The binder covers a largely helical surface of a PadR-family transcription regulator domain protein from unclassified Bacillota. Two stretches of the target, far apart in sequence, form this surface, which mixes hydrophobic side chains with arginines and polar loops. The binder meets it with three helices.

Target sequence: MDERHLLLLGLLMAQRQHGYSINEFIERNLGRVSGMKRATAYALLEKLERDGLVSMETVETVGNYPPRKVYAITEAGRETFFALMQQLLVDPEPSPSVGEIALMFVDWLERDRVTDLLQERAQRLRALADQLRAMPAHKDAPGVNLAVERKIALLHAEEAWLRQLIARLGSQPQKVECDDD

Starting binder sequence: SDDDDDEKLEKIYKLFDKVDDIPDDDDEENKKKKMELLQEAWNIAGELSPSAKIIALIIIAVYALPIVQ

All structures and binding effects here come from computation, and none was measured. Substitutions are always in the binder, and each mutant is built on and compared with the working design, the best one so far.

## Positions 13, 16 and 46

What happens when Tyr13 goes to Trp, Phe16 to Asp and Gly46 to Asp?

The mutant comes out behind in the prediction and is dropped. In helix 1, Phe16 lay against target Asn29 and Arg32, whereas Asp hardly reaches Arg32. Trp13 keeps target Phe25 but loses Arg28. These losses probably outweigh a new hydrogen bond from Asp46, in helix 2, to target His138.

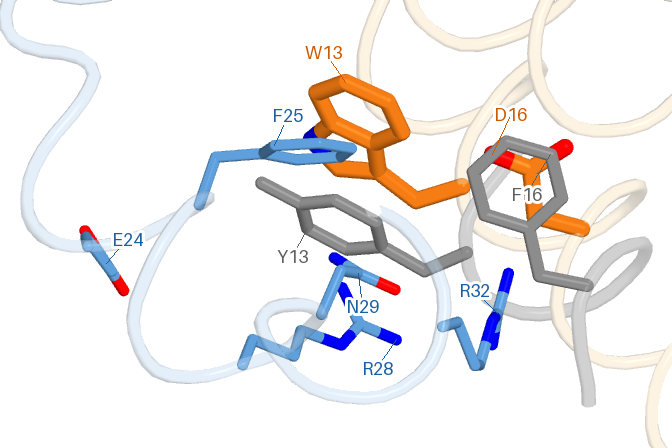
Tyr13 to Trp and Phe16 to Asp, with old side chains gray, new ones orange, and target Phe25, Arg28, Asn29 and Arg32 blue. These views use one predicted model apiece and draw its polar contacts as dashes; only those that persist from model to model count as bonds in the text.

## Positions 42, 55 and 68

How does the binder fare with Trp42 to Met, Ile55 to Leu and Val68 to Trp?

It is far inferior by the score, so the starting design stays. Trp42, in helix 2, touched target Met135, Pro136, His138 and Val144, hydrogen-bonding to that loop; Met retains only a contact with Pro136. In helix 3, Leu55 adds target Leu11, while bulky Trp68 loses target Leu155. Any of the three could contribute.

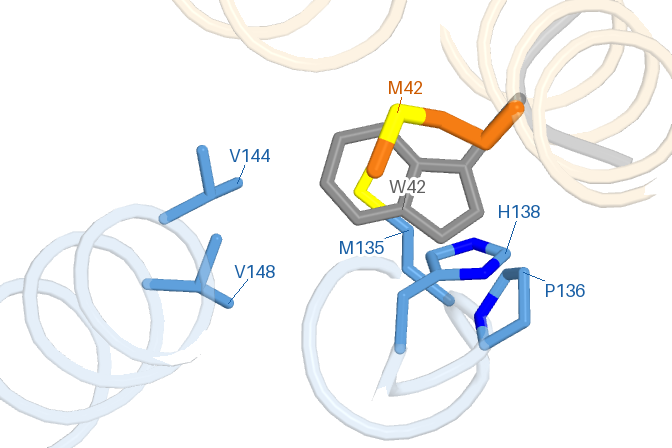
Trp42 to Met, beside target Met135, Pro136, His138 and Val144.

## Positions 63 and 66

What follows from Tyr63 to Leu and Pro66 to Lys, both in helix 3?

The pair is predicted to improve binding and is carried forward. Leu63 stays against target Arg32 without tyrosine's hydrogen bond. Where proline had no lasting contact, Lys66 hydrogen-bonds to the target backbone at Arg32 and Val33. Removing proline may also steady the helix.

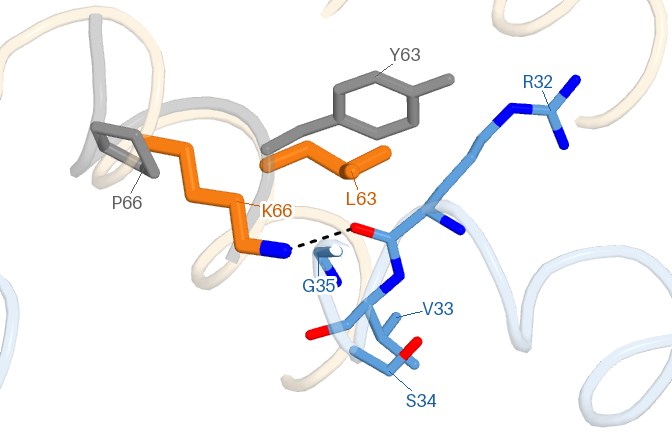
Pro66 to Lys and Tyr63 to Leu, near target Arg32 and Val33.

## Positions 10 and 39

Do Glu10 to Asp and Gln39 to Val make a difference?

The prediction hardly moves, and neither is kept. The shorter Asp10 loses a salt bridge to target Arg28. Val39 still touches target Ala134 but cannot hydrogen-bond to the Gln131 backbone. Both polar links appear dispensable.

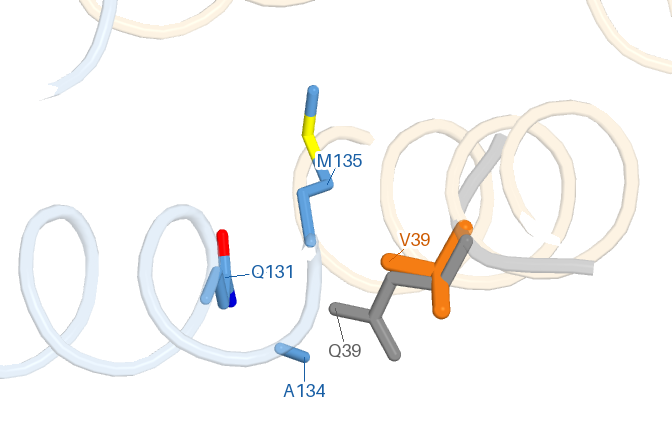
Gln39 to Val, with target Gln131, Ala134 and Met135.

## Positions 13, 35 and 68

Where do Tyr13 to Asn, Met35 to Phe and Val68 to Ala lead?

They are expected to enhance affinity, and all join the working design. Asn13 preserves contact with target Phe25 and Arg28, and its small amide adds a hydrogen bond to Asn29. Binder Asp17 gains a salt bridge to target Arg28. Phe35 extends helix 2's coverage to target Leu128, while Ala68 gives up target Lys151.

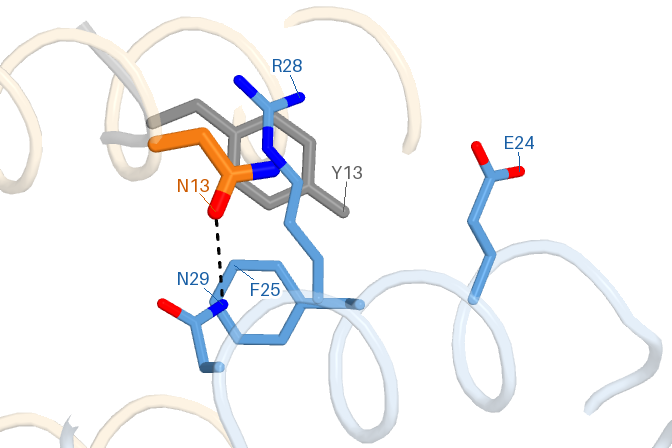
Tyr13 to Asn, facing target Phe25, Arg28 and Asn29.

## Positions 12, 35 and 65

What about Ile12 to Met, Phe35 to Leu and Leu65 to Phe?

This mutant is about level by the score and is set aside. Met12 touches target Phe25 as isoleucine did. Leu35 loses target Leu128 and Leu132, while Phe65 adds target Ala147 and Val148, so the changes in hydrophobic contact may offset each other.

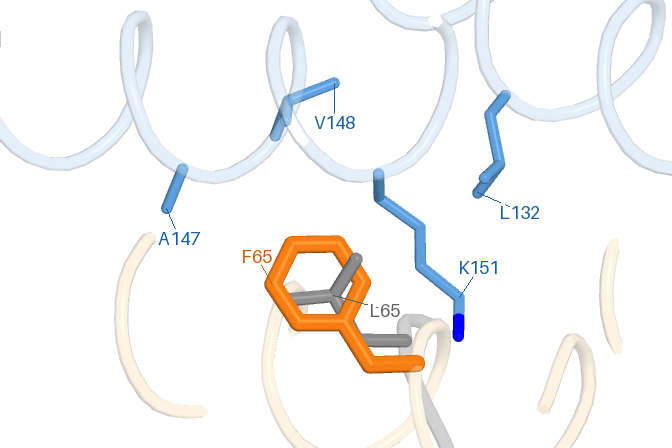
Leu65 to Phe, beside target Ala147, Val148 and Lys151.

## Positions 28, 39 and 51

How do Glu28 to Met, Gln39 to Arg and Ser51 to Glu affect the design?

It comes out ahead in the prediction, and all three are kept. Ser51 hydrogen-bonded to target His18; the longer Glu bonds to the backbone of target Arg16 and Gln17 and touches Gln15 and Ile22. Met28 trades a salt bridge with target Arg124 for hydrophobic contact with Leu128, and Arg39 hydrogen-bonds to target Gln131. Their separate shares are unknown.

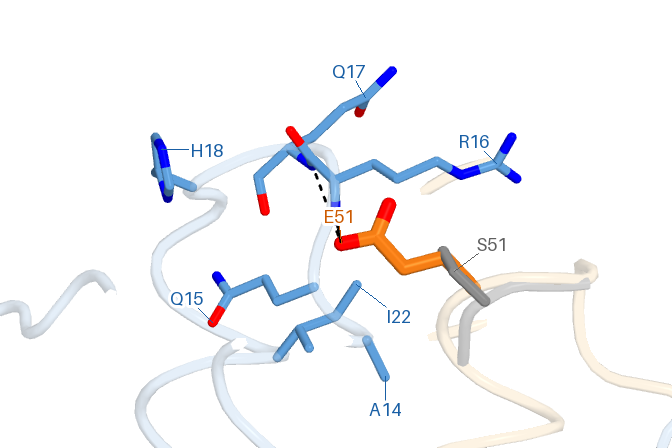
Ser51 to Glu, alongside target Gln15, Arg16, Gln17 and His18.

## Positions 35 and 67

What is the effect of pairing Phe35 to Leu with Ile67 to Met?

Predicted binding is essentially unchanged, and the working design stands. Leu35 again holds only target Gln131, and either residue at position 67 just grazes target Leu128. The ring's wider reach at position 35 therefore seems to add little.

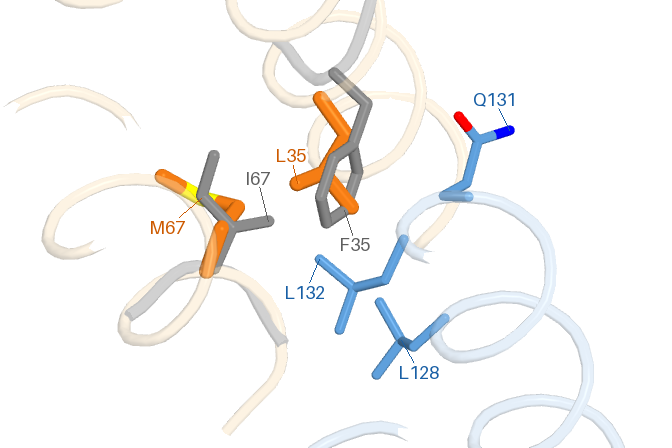
Phe35 to Leu and Ile67 to Met, near target Leu128, Gln131 and Leu132.

## Positions 6, 42 and 55

How does a mutant with Asp6 to Tyr, Trp42 to Ile and Ile55 to Asn compare?

It roughly ties in the prediction and is not adopted. Tyr6 loses a hydrogen bond to target Ser21, and Ile42 rests on the target's Pro136 loop without tryptophan's hydrogen bonds. New bonds may compensate, from Asn55 to the target Leu11 backbone and from binder Asp2 to target Tyr20 and Ser21.

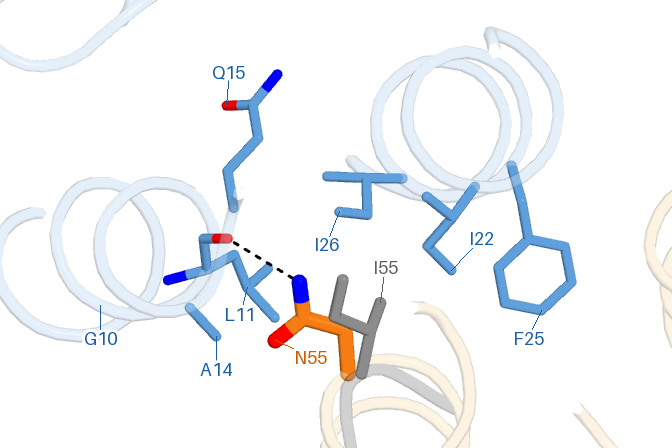
Ile55 to Asn, among target Leu11, Ile22 and Ile26.

## Positions 13, 16 and 68

What comes of Asn13 to Met, Phe16 to Tyr and Ala68 to Leu?

They are predicted to impair binding and are discarded. Met13 loses the hydrogen bond to target Asn29, and binder Asp17 loses its bridge to target Arg28. Tyr16 keeps phenylalanine's partners and Leu68 adds target Leu128 and Lys151. The missing polar links are a plausible cause, though the added hydroxyl could also matter.

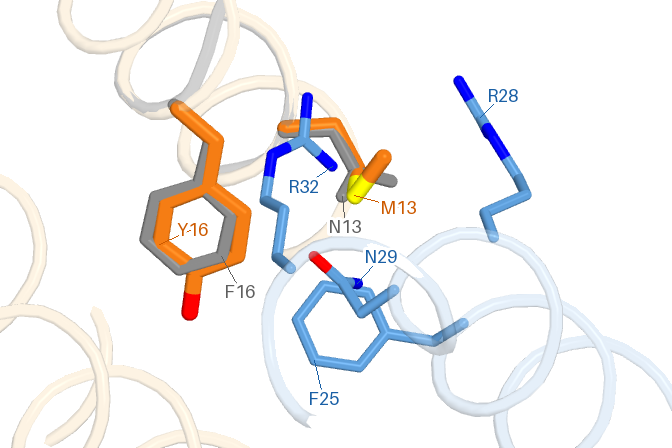
Asn13 to Met and Phe16 to Tyr, opposite target Phe25, Arg28, Asn29 and Arg32.

## Positions 20 and 66

Does the prediction shift with Asp20 to Ile and Lys66 to Ala?

Expected affinity stays about the same, and neither is retained. Ile20 touches target Arg32 but forfeits the salt bridge, and Ala66 loses the bond to that residue's backbone. This suggests the earlier gain owed more to removing proline, or to Leu63, than to lysine itself.

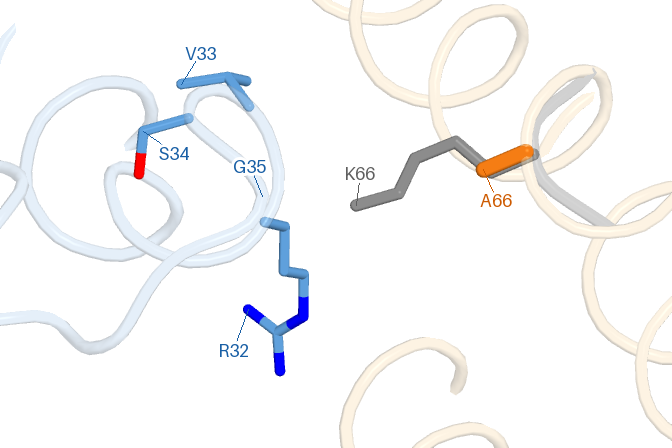
Lys66 to Ala, near target Arg32, Val33 and Ser34.

## Positions 31 and 43

What do Lys31 to Glu and Asn43 to Arg do in helix 2?

They leave the score much as it was and are passed over. Glu31 gains a salt bridge to target Arg124, but binder Met28 slips off target Leu128, and Arg43 finds no regular partner. Surface salt bridges often yield little because water competes for both charges.

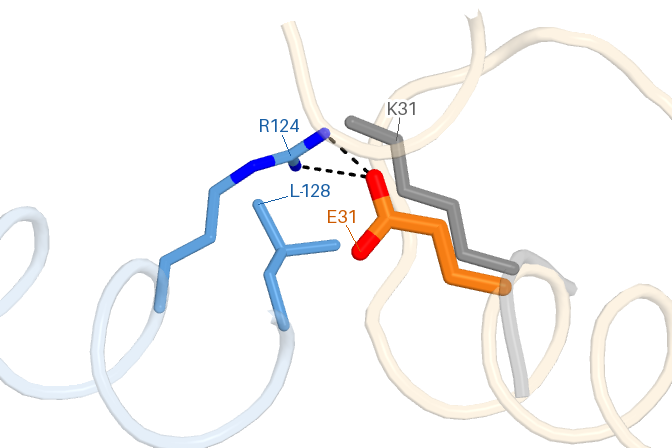
Lys31 to Glu, with target Arg124 and Leu128.

## Positions 35, 57 and 67

How does the design respond to Phe35 to Met, Leu57 to Met and Ile67 to Pro?

It falls far behind in the prediction, and the mutant is dropped. Met35 loses target Leu128, Met57 adds target Ala141 and Val144, and position 67 had little contact to lose. These shifts hardly explain so large a fall. Proline, lacking a backbone NH, may distort the end of helix 3.

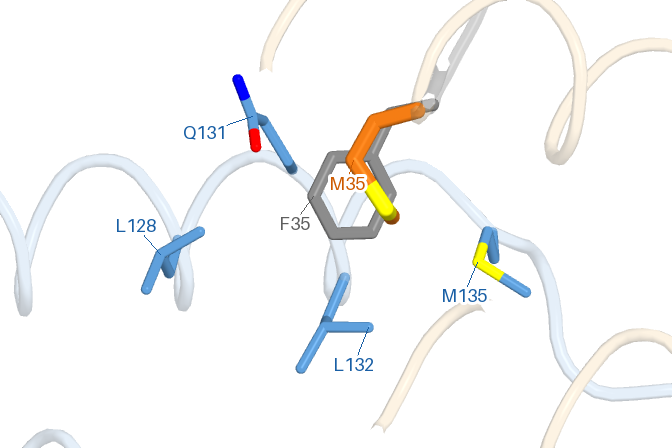
Phe35 to Met, beside target Leu128, Gln131 and Leu132.

## Positions 16, 53 and 66

What results from Phe16 to Tyr, Lys53 to Pro and Lys66 to Tyr?

The set is expected to reduce affinity and is not kept. Pro53 removes a salt bridge to target Asp140, and binder Trp42 loses hold of target His138, perhaps because proline disturbs the start of helix 3. Tyr66 shifts to target Ser34 and Gly35. Tyr16 keeps the same neighbours, which does not rule out a cost.

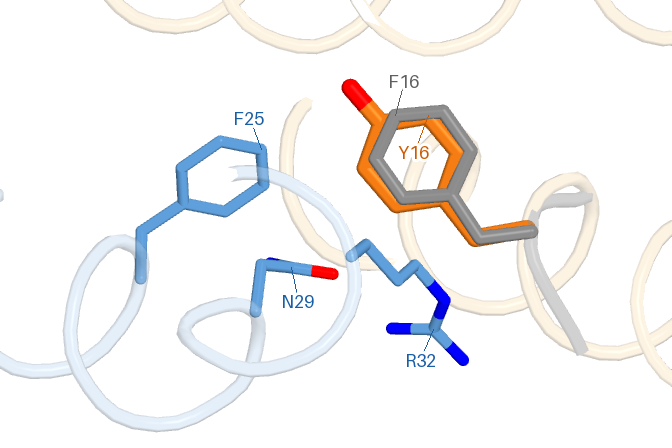
Phe16 to Tyr, facing target Phe25, Asn29 and Arg32.

## Positions 32, 42 and 51

What if Lys32 goes to Ala, Trp42 to Ser and Glu51 to Ala?

The mutant is on a par with the working design by the score and does not replace it. Binder position 32 only brushes the target either way. Ser42 still touches target Pro136 and hydrogen-bonds to His138, which may suffice. Ala51 exchanges glutamate's backbone bonds for contact with target His18, so those bonds look optional.

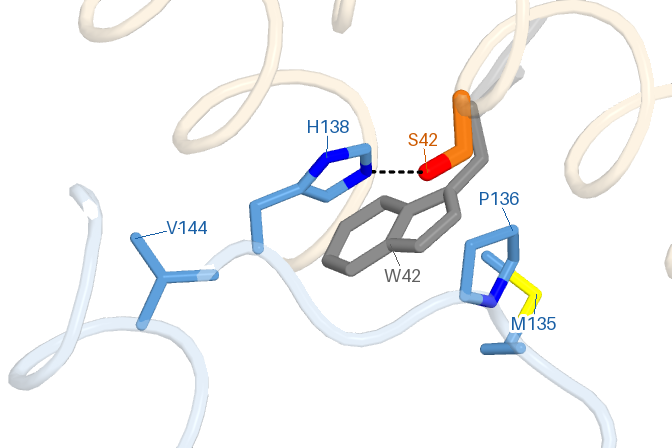
Trp42 to Ser, near target Met135, Pro136 and His138.

## Positions 16, 28 and 66

Which way do Phe16 to Lys, Met28 to Val and Lys66 to Phe take the design?

The result is inferior by the score and is discarded. Lys16 hydrogen-bonds to target Asn29 and the Arg32 backbone, but its positive charge probably repels that arginine. Val28 no longer reaches target Leu128, and Phe66 swaps a backbone hydrogen bond for contact with target Gly35.

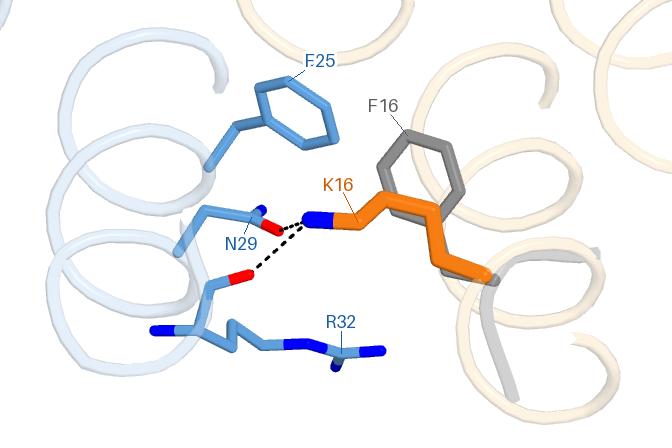
Phe16 to Lys, beside target Phe25, Asn29 and Arg32.

## Positions 35, 58 and 68

How do Phe35 to Met, Ile58 to Thr and Ala68 to Val turn out?

Modelled binding holds steady, and the working design remains. Thr58 still meets target Leu11, Met35 loses target Leu128, and Val68 picks it up. Positions 35 and 68 regain their starting residues without evident cost, pointing to Asn13 as the likelier source of their earlier shared gain.

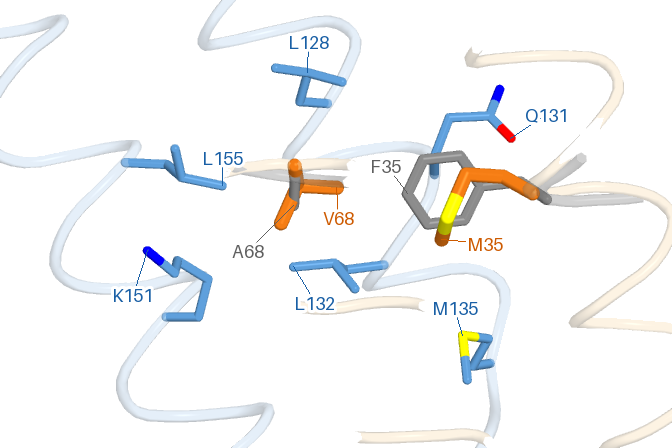
Ala68 to Val and Phe35 to Met, with target Leu128, Leu132 and Lys151.

## Positions 12, 39 and 62

What changes with Ile12 to Phe, Arg39 to His and Val62 to Met?

Very little does in the prediction, and none is adopted. Phe12 stays on target Phe25, Met62 on target Leu7 and Val33, and His39 still hydrogen-bonds to target Gln131, now through its backbone. Keeping the same partners probably explains the tolerance.

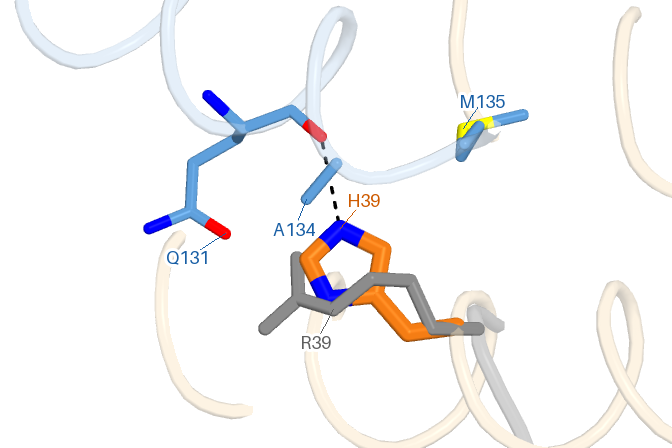
Arg39 to His, alongside target Gln131, Ala134 and Met135.

## What the target wants

The best design, far superior to the start by the score, carries Asn13, Met28, Phe35, Arg39, Glu51, Leu63, Lys66 and Ala68.

Final binder sequence: SDDDDDEKLEKINKLFDKVDDIPDDDDMENKKKKFELLREAWNIAGELSPEAKIIALIIIAVLALKIAQ

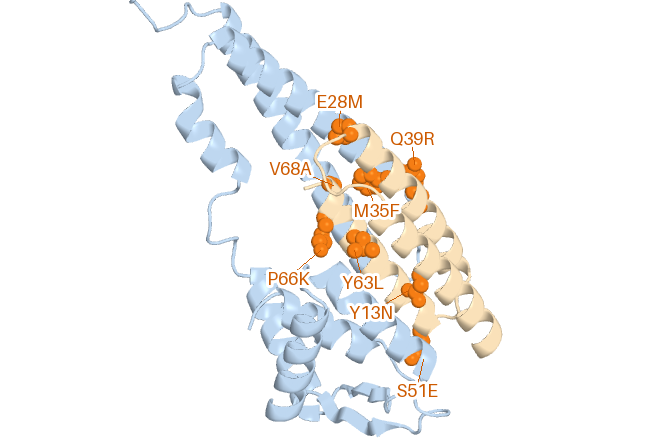
The whole final complex, with the target pale blue, the binder pale orange and side chains that differ from the start as orange spheres.

Because substitutions came in groups, lessons about single positions are inferences. Along the target helix bearing Phe25, Arg28, Asn29 and Arg32, the predictions favor a small hydrogen-bonding amide at binder position 13 and phenylalanine at 16, with Asp17 pairing with the arginines. Every mutant that replaces Phe16, whether with Asp, Lys or Tyr, comes out behind.

In helix 3, the favored design lays hydrophobic residues 58, 59, 62 and 63 across target Leu7, Leu11 and Val33, with Lys or Ala serving at binder position 66. In helix 2, it puts nonpolar side chains at 28 and 35 near target Leu128. Position 42 accepts Trp, Ile or Ser, all of which keep contact with target His138.

The predictions argue against losing that histidine contact, placing proline in helix 3, or putting a charge at binder position 16. They give little reward for an extra surface salt bridge or for added bulk alone.